Reading an antibody interface on a Fusarium exonuclease domain

The surface covered by the binder consisted of a loop, the short strands on either side of it, and a neighbouring helical patch with both hydrophobic and charged side chains. It belonged to a 3'-5' exonuclease domain-containing protein from Fusarium, and the binder was an antibody Fv. All structures and binding effects described here came from computational prediction, with no laboratory measurement behind them.

Target sequence, possibly a single domain of the protein: MISSLTVLKDFIDSIPADATLYLDLEGKSLGRNGTLTIVTILVHPIKVTRLIDVQTLGSAAFTTPGTNGKTIKAILEDPQISKCL

Starting design: VH: EVQLLESGGGLVQPGGSLRLTCATSGFTSNFYELSWVRQAPGKGLEWVSSYLHLMESIYYADSVKGRFTISRDNSKSTLSLHMNSLRAEDSALYFCAKAVSVSGLYFTIDSWGQGTLVTVSS VL: DIQMTQSPSTLSASVGDRVTITCRASQSISSYLAWYQQKPGKAPKLLIYTASNLESGVPSRFSGSGSGTEFTLTISSLQPDDFATYYCQHYYRPPYTFGQGTKVEIK

Predicted starting complex, target first:
């Protein structure tokens, strides 16, 4: 579980440029009325799975840059990065 | 109950500025997108701009880029649209809308305000 | 940008008729398509989301189908309350464009 910005930055920096990401959004009663608490990311082909603690990190889970200036927001929004939901 | 109440519409000259405000309440989710959608008299719906909560993503229609600015103030529970360099074709009823996540990063509008009328006329 | 084209623009029908409205996307939007109903002087109301899911409180005579680029809204037996303008909208990626609308009028 990634609950600190330091660990989050390390994870972002570890994602290969050609990776395929498998994403799962989790929370209490998630959907129209639910609360997003966790983003699960599986990094293929290296088969690394990480849980990002959105409940603790809030917006910083998405907006915090790694060393190269990349953010989870930018990764999720980049059409050149293969993503599955 | 989700409530969206727009205000700030009015009559303005071409090239003028206006700030629209949407008071938001009754949100039960932290994962939603807020939008401005407009409708010219007798015309269809046109998406203008959106703000995605948490990710803080902001999007604009090409017709308004560089002229309009969307912003969210969570402490005041307001969504704003600052409109500059207004043109006759910006005349419309402006709706505030809330979209819910129906799948991952895909949001559909399930709540609408009543709209506030903007008239750009010389 | 993804363009949404609705047909027909106007439809005249009688109470009890089966009504079909089509929405075409200029490129695939998967199933991320909503249908809205709007009456004069009112805000739009969500009818169908993700192409085929009926919104809570919407009568079962409304249904949606399609995926990719072709989508249909069907009213199985038109009622007086259904005379309105209908819009599709995709939410696949910004800009989130609407179709031009279909006005359903009494014959």
């Amino acid at each position: 579980m990634i609950s600190s910005l330091t660990v989050l930055k390390d994870f972002i920096d570890s994602i290969p440029a050609d990776a395929t990401l498998y994403l799962d959004l989790e929370g209490k009663s998630l959907g129209r009325n639910g609360t997003l608490t966790i983003v699960t990311i599986l990094v293929h082909p290296i088969k690394v799975t990480r849980l990002i603690d959105v409940q603790t990190l809030g917006s910083a889970a998405f907006t915090t840059p790694g060393t190269n200036g990349k953010t989870i927001k930018a990764i999720l929004e980049d059409p050149q990065i293969s993503k599955c939901l | 109950e989700v409530q969206l109440l727009e205000s700030g519409g009015g009559l303005v000259q071409p090239g003028g500025s206006l700030r629209l405000t949407c008071a938001t309440s009754g949100f039960t989710s932290n994962f939603y997108e807020l939008s401005w959608v407009r409708q010219a008299p007798g015309k269809g719906l046109e998406w203008v701009s959106s703000y995605l909560h948490l990710m803080e993503s902001i999007y604009y229609a090409d017709s308004v880029k560089g002229r309009f600015t969307i912003s969210r103030d969570n402490s005041k529970s307001t969504l704003s649209l600052h409109m500059n360099s207004l043109r006759a074709e910006d005349s419309a009823l402006y709706f505030c809308a809330k979209a819910v996540s129906v799948s991952g990063l895909y949001f559909t509008i399930d709540s609408w305000g009543q709209g506030t009328l903007v008239t750009v006329s010389s | 940008d993804i363009q949404m084209t609705q047909s027909p623009s106007t439809l005249s029908a009688s109470v009890g008729d089966r009504v079909t409205i089509t929405c075409r996307a200029s490129q695939s939007i998967s199933s991320y398509l909503a249908w809205y109903q709007q009456k004069p002087g009112k805000a739009p109301k969500l009818l169908i989301y993700t192409a085929s899911n009926l919104e809570s409180g919407v009568p079962s005579r409304f249904s949606g189908s399609g995926s990719g680029t072709e989508f249909t809204l069907t009213i199985s037996s038109l009622q007086p309350d259904d005379f309105a303008t209908y819009y599709c909208q995709h939410y696949y990626r910004p800009p989130y464009t609407f179709g031009q609308g279909t006005k359903v009028e009494i014959k």

Numbering is sequential along each chain rather than by an antibody scheme. Binder residues are labelled heavy or light, and all others belong to the target.

In the starting model, heavy CDR-H1 lay along Asn33 to Leu36, while CDR-H2 met the helical patch at Phe62, Leu76 and Glu77. CDR-H3 and the light chain both reached Arg32 in the loop. Each variant was built on, and compared with, the best design so far, called the working design.

The first variant combined heavy Ser29 to His, Phe31 to Leu, Ser57 to Asp and Val100 to Gln, and its predicted affinity was severely compromised. Heavy Ser29 had hydrogen-bonded to the Gly34 backbone, heavy Phe31 had rested on Leu25 and Leu36, heavy Ser57 had bonded to Glu77, and heavy Val100 had leaned on Arg32. The variant could not be placed reliably on the target, so its contacts were unreadable and no single mutation could be blamed.

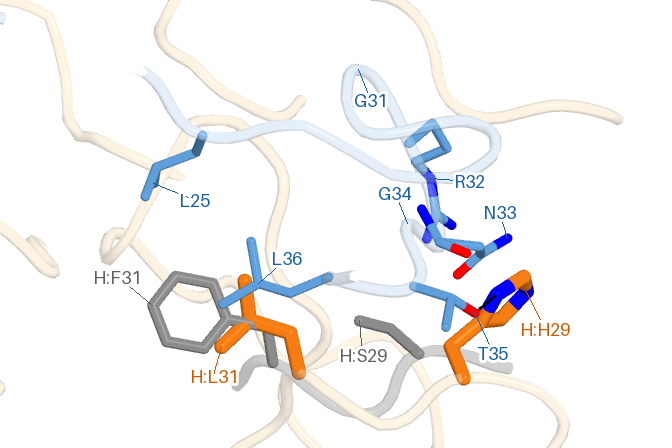
Heavy Ser29 to His and Phe31 to Leu near Leu25 and Gly31 to Leu36, with old side chains gray, new ones orange and target residues blue. Dashes in these pictures mark polar contacts in a single prediction; only those that persist from model to model count as bonds in the text.

With heavy Ser57 to Glu alone, predicted binding dropped sharply. The serine had hydrogen-bonded to Glu77, and without it the model found no trustworthy arrangement. This site probably suited a short, neutral hydrogen-bond donor. Glutamate, like the aspartate before it, offered no donor and brought a negative charge toward another.

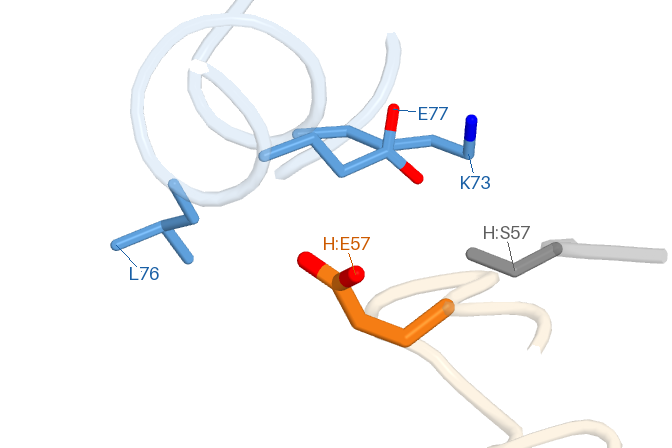
Heavy Ser57 to Glu beside Lys73, Leu76 and Glu77.

In the variant with heavy Leu54 to Tyr, Leu105 to Arg, Tyr106 to Phe and Asp110 to Leu, the modelled association was weaker than in the working design. Heavy Leu54 and Leu105 had lain against Phe62 and Leu76 respectively, while heavy Tyr106 and Asp110 had only grazed the target. Adding bulk or charge at hydrophobic contacts may have been costly, but the placement was too uncertain to tell.

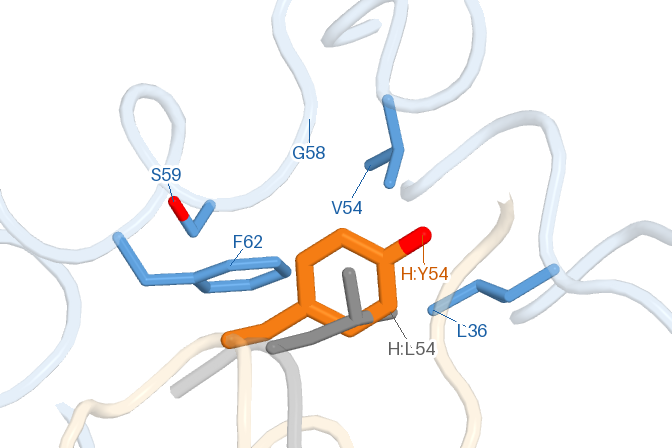
Heavy Leu54 to Tyr among Leu36, Val54, Gly58, Ser59 and Phe62.

For heavy Glu33 to Arg, His53 to Glu and Glu56 to Gly, together with light Tyr92 to Leu, predicted affinity was essentially unaltered. Only heavy Glu56 had made steady contacts, with Ser59, Thr63 and Lys73. The glycine merely brushed Lys73, and heavy Phe31 lost Leu25. The glutamate's contacts thus seemed dispensable, unless the other mutations compensated. The starting design was retained.

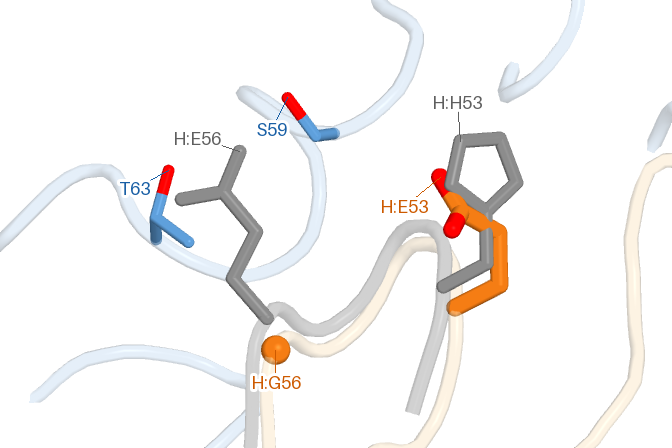
Heavy Glu56 to Gly and His53 to Glu, with Ser59 and Thr63.

Given heavy Ser101 to Trp, predicted binding rose greatly. This CDR-H3 serine had scarcely reached Gly31 and Arg32, whereas the tryptophan settled against Leu25, Gly27, Gly34, Thr35 and Leu36. Glycines leave their backbone exposed, so a broad, flat ring could plausibly lie close to them while covering the flanking leucines. Heavy Val100 also gained Asn33, and heavy Glu56 lost its bond to Ser59. This became the working design.

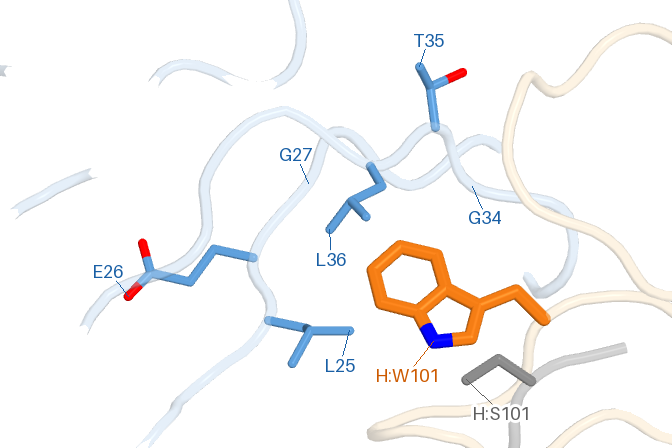
Heavy Ser101 to Trp beside Leu25, Glu26, Gly27, Gly34, Thr35 and Leu36.

With heavy Glu33 to Val, His53 to Phe and Trp101 to Ser, plus light Tyr92 to Leu, the computed association was far weaker. The serine kept none of the ring's packing, and the other mutated positions had no lasting contact before or after. Heavy Thr28 also lost Asn33, and heavy Leu54 lost Gly58 and Ser59. Since the tryptophan had already been tested alone, its removal was the likeliest cause.

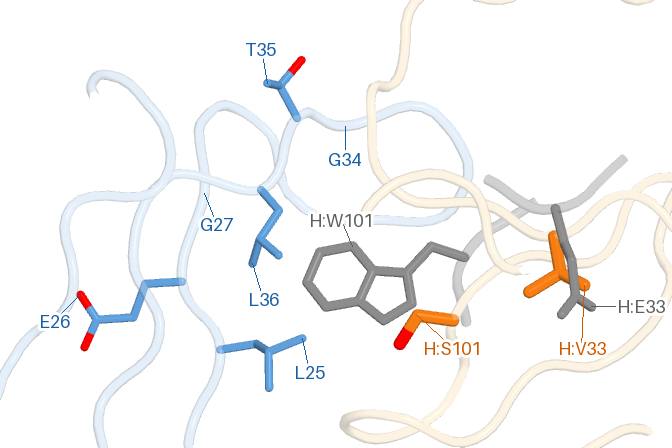
Heavy Trp101 to Ser and Glu33 to Val, with Leu25 to Gly27 and Gly34 to Leu36.

After heavy Tyr106 to Pro, predicted affinity was badly compromised. The tyrosine had no steady hold on the target in the working design, so lost contacts did not explain why the complex became uncertain. Proline restricts the backbone and removes an amide hydrogen, and it may have distorted the loop carrying heavy Trp101.

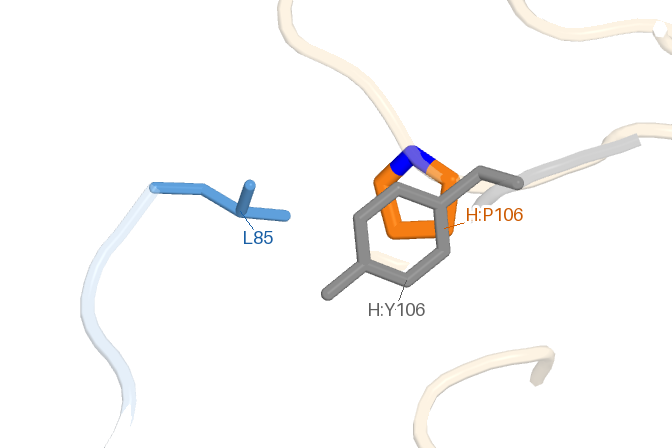
Heavy Tyr106 to Pro, with Leu85.

Given heavy Val102 to Thr, expected binding stayed about level. The valine had just skimmed Arg32, and the threonine rested against it more fully. The two side chains have similar branched shapes, and this position apparently tolerated either a methyl or a hydroxyl. The mutation was not kept.

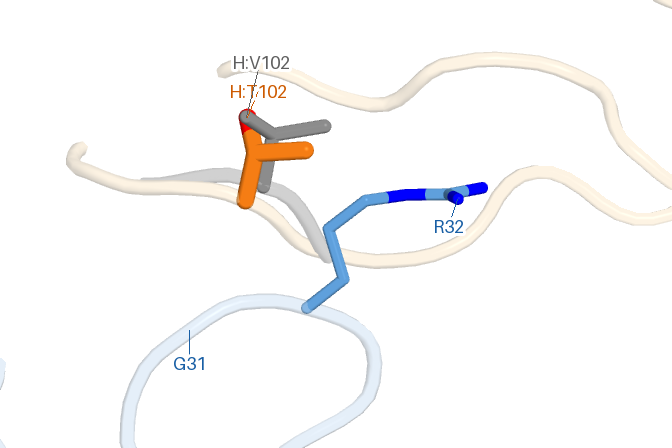
Heavy Val102 to Thr next to Gly31 and Arg32.

In the heavy Thr108 to Ser variant, the modelled association was about as strong as in the working design. A faint contact with Arg32 disappeared. Heavy Thr28, Ser29 and Asn30 gained contacts with Arg32 or Gly34, while heavy Val100 lost Asn33 and light Tyr49 lost Arg32. These shifts may have cancelled out, and the threonine stayed.

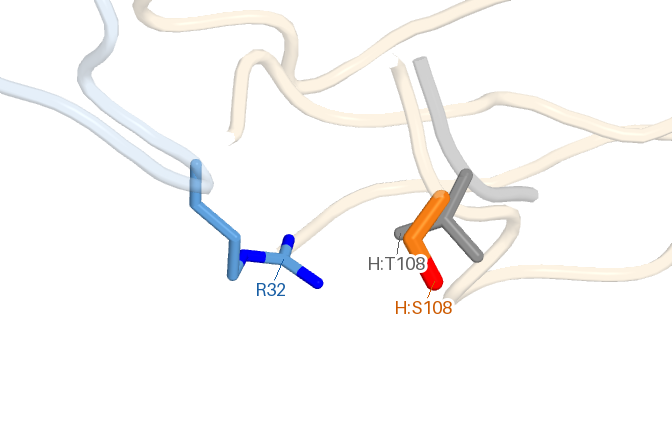
Heavy Thr108 to Ser, with Arg32.

For heavy Leu54 to Val, Met55 to Glu, Tyr59 to Trp and Lys98 to Ile, predicted affinity was greatly reduced. Heavy Leu54 had covered Leu36, Gly58 and Phe62, and heavy Met55 had nestled among Phe62, Lys73, Leu76 and Glu77. Heavy Tyr59 had bonded to Glu77, while heavy Lys98 had grazed Asn33. No dependable complex emerged. A carboxylate in the methionine's largely hydrophobic site was a reasonable suspect, though it was never tested alone.

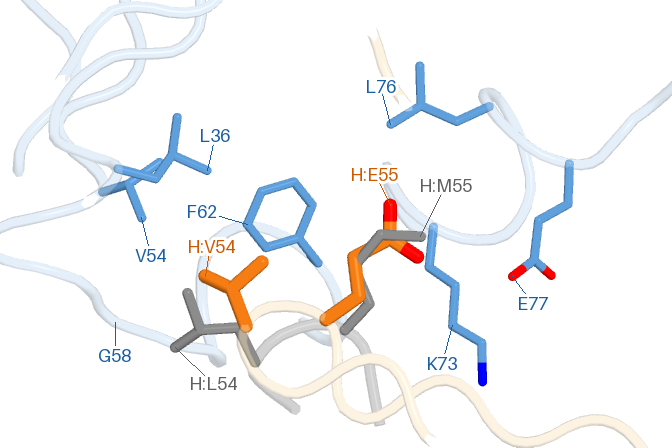
Heavy Met55 to Glu and Leu54 to Val near Leu36, Phe62, Leu76 and Glu77.

Given heavy Ser29 to Ile, Tyr106 to Phe and Thr108 to Leu, with light Tyr49 to Glu, predicted binding fell steeply. Heavy Ser29 had sat against Asn33 and the Gly34 backbone, and light Tyr49 against Arg32, while the other two contributed little directly. The new contacts could not be resolved. Isoleucine, like histidine earlier, may have been too large so near the target's backbone.

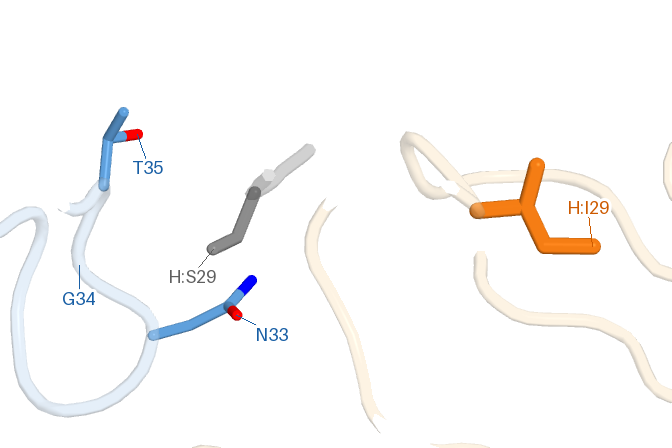
Heavy Ser29 to Ile, laid onto the earlier design's pose, beside Asn33, Gly34 and Thr35.

With heavy Ser57 to Arg, Lys98 to Ser and Thr108 to Glu, plus light Tyr49 to Asp, the computed association was much weaker. The original residues had met Glu77, Asn33 and Arg32, and the variant had no convincing placement. Pairing arginine with Glu77, or acids with Arg32, looked sensible on charge alone but did not rescue this combination. That was consistent with heavy position 57 needing something small and neutral, without proving it.

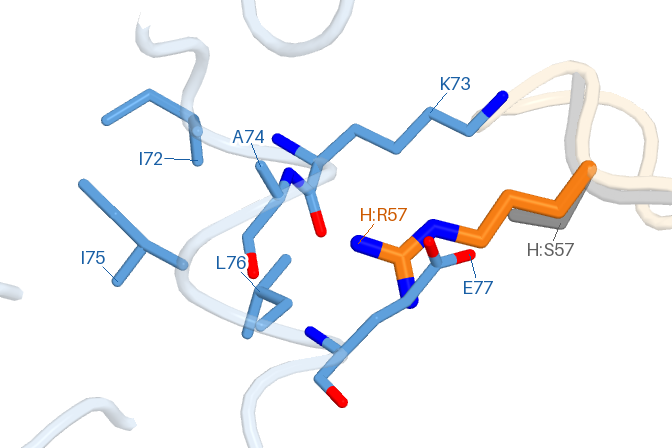
Heavy Ser57 to Arg, laid onto the earlier design's pose, beside Ile72 to Glu77.

For heavy Glu33 to Lys, Glu56 to Gly, Val100 to Ala and Trp101 to Ser, predicted affinity was again severely compromised. Heavy Glu56 had made a backbone bond to Lys73, and heavy Val100 had lain on Arg32 and Asn33. The resulting geometry was unreliable. Losing the tryptophan's packing could have accounted for the drop, so little could be learned about the accompanying mutations.

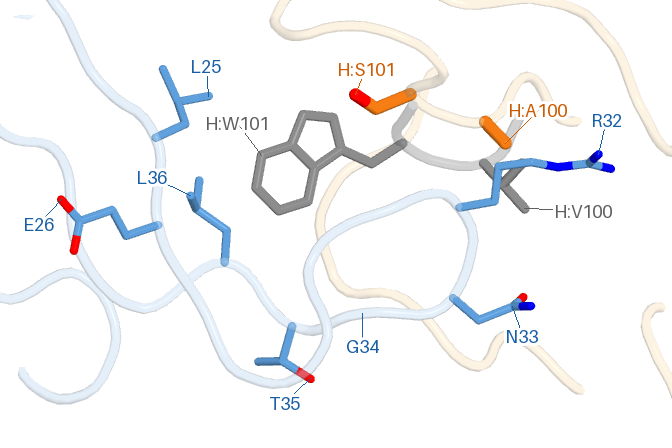
Heavy Trp101 to Ser and Val100 to Ala near Leu25, Glu26 and Arg32 to Leu36.

Given light Glu55 to Tyr, predicted binding dropped. The glutamate had formed a salt bridge with Arg32, while the tyrosine found no stable partner. Light Tyr49 also lost Arg32, and heavy Val100 exchanged Asn33 for Gly31. A new bond from heavy Thr28 to the Arg32 backbone apparently did not make up for the missing charge pair.

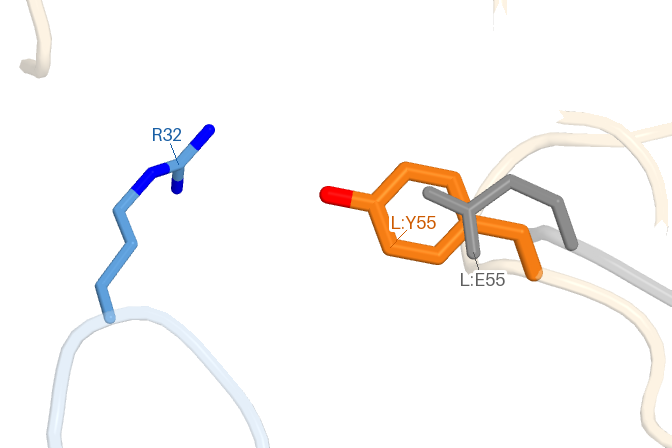
Light Glu55 to Tyr, with Arg32.

In the variant with heavy Ser29 to Gly, Tyr59 to Lys, Val100 to Ala and Gly104 to Lys, the modelled association was stronger than in the working design. Heavy Gly29 gave up the serine's hydrogen bond, but heavy Asn30 and Phe31 gained backbone-to-backbone bonds with Gly34. Heavy Ala100 rested on Gly31 instead of Arg32 and Asn33. Heavy Lys59 lost the tyrosine's bond to Glu77, and heavy Lys104 only brushed Leu25 and Leu85. Heavy Phe31 also lost Leu25, and heavy Asp110 lost a salt bridge to Arg32. Smaller side chains may have let the backbones approach more closely, though no mutation could be credited individually. All four were kept.

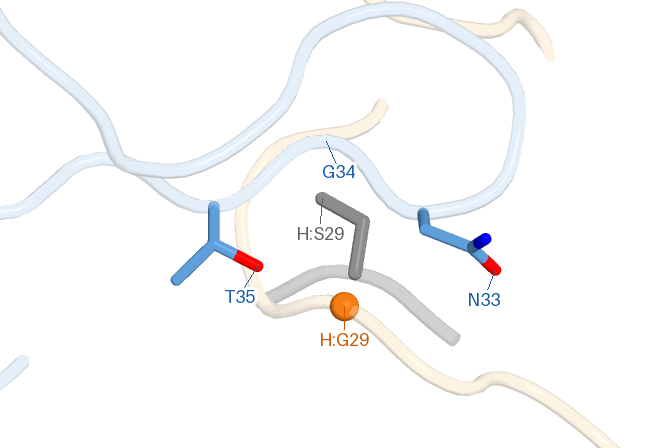
Heavy Ser29 to Gly beside Asn33, Gly34 and Thr35.

This was the best design overall, carrying heavy Ser29 to Gly, Tyr59 to Lys, Val100 to Ala, Ser101 to Trp and Gly104 to Lys. Its interface was confidently modelled, and its predicted binding was far stronger than at the start.

Final design: VH: EVQLLESGGGLVQPGGSLRLTCATSGFTGNFYELSWVRQAPGKGLEWVSSYLHLMESIKYADSVKGRFTISRDNSKSTLSLHMNSLRAEDSALYFCAKAAWVSKLYFTIDSWGQGTLVTVSS VL: DIQMTQSPSTLSASVGDRVTITCRASQSISSYLAWYQQKPGKAPKLLIYTASNLESGVPSRFSGSGSGTEFTLTISSLQPDDFATYYCQHYYRPPYTFGQGTKVEIK

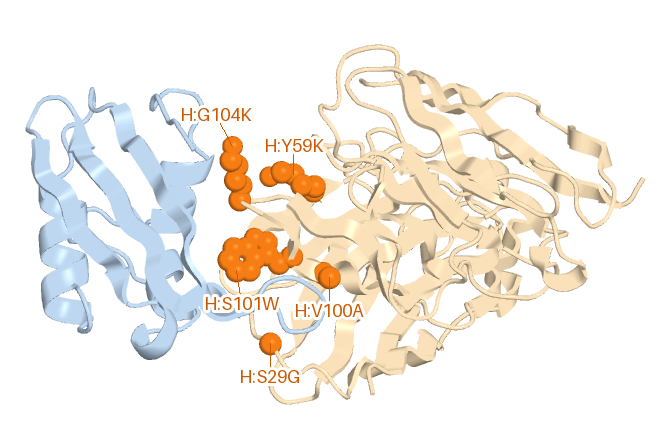
The whole final complex, with the target pale blue, the binder pale orange and side chains that differ from the start as orange spheres.

Above all, the predictions favored a large aromatic ring at heavy 101, lying across Gly27, Leu30, Gly34, Thr35 and Leu36. They also favored a short, neutral donor at heavy 57 facing Glu77. An acid at light 55 was preferred to tyrosine, although its salt bridge was not among the final model's main contacts. With less direct evidence, they favored small residues at heavy 29 and 100, hydrogen bonds from heavy Thr28 and Asn30 to the Asn33 to Leu36 stretch, and hydrophobic side chains at heavy 31, 54, 55 and 105 against the target's leucines and Phe62. The clearest things to avoid were serine in place of the tryptophan, an acid at heavy 57 and proline at heavy 106.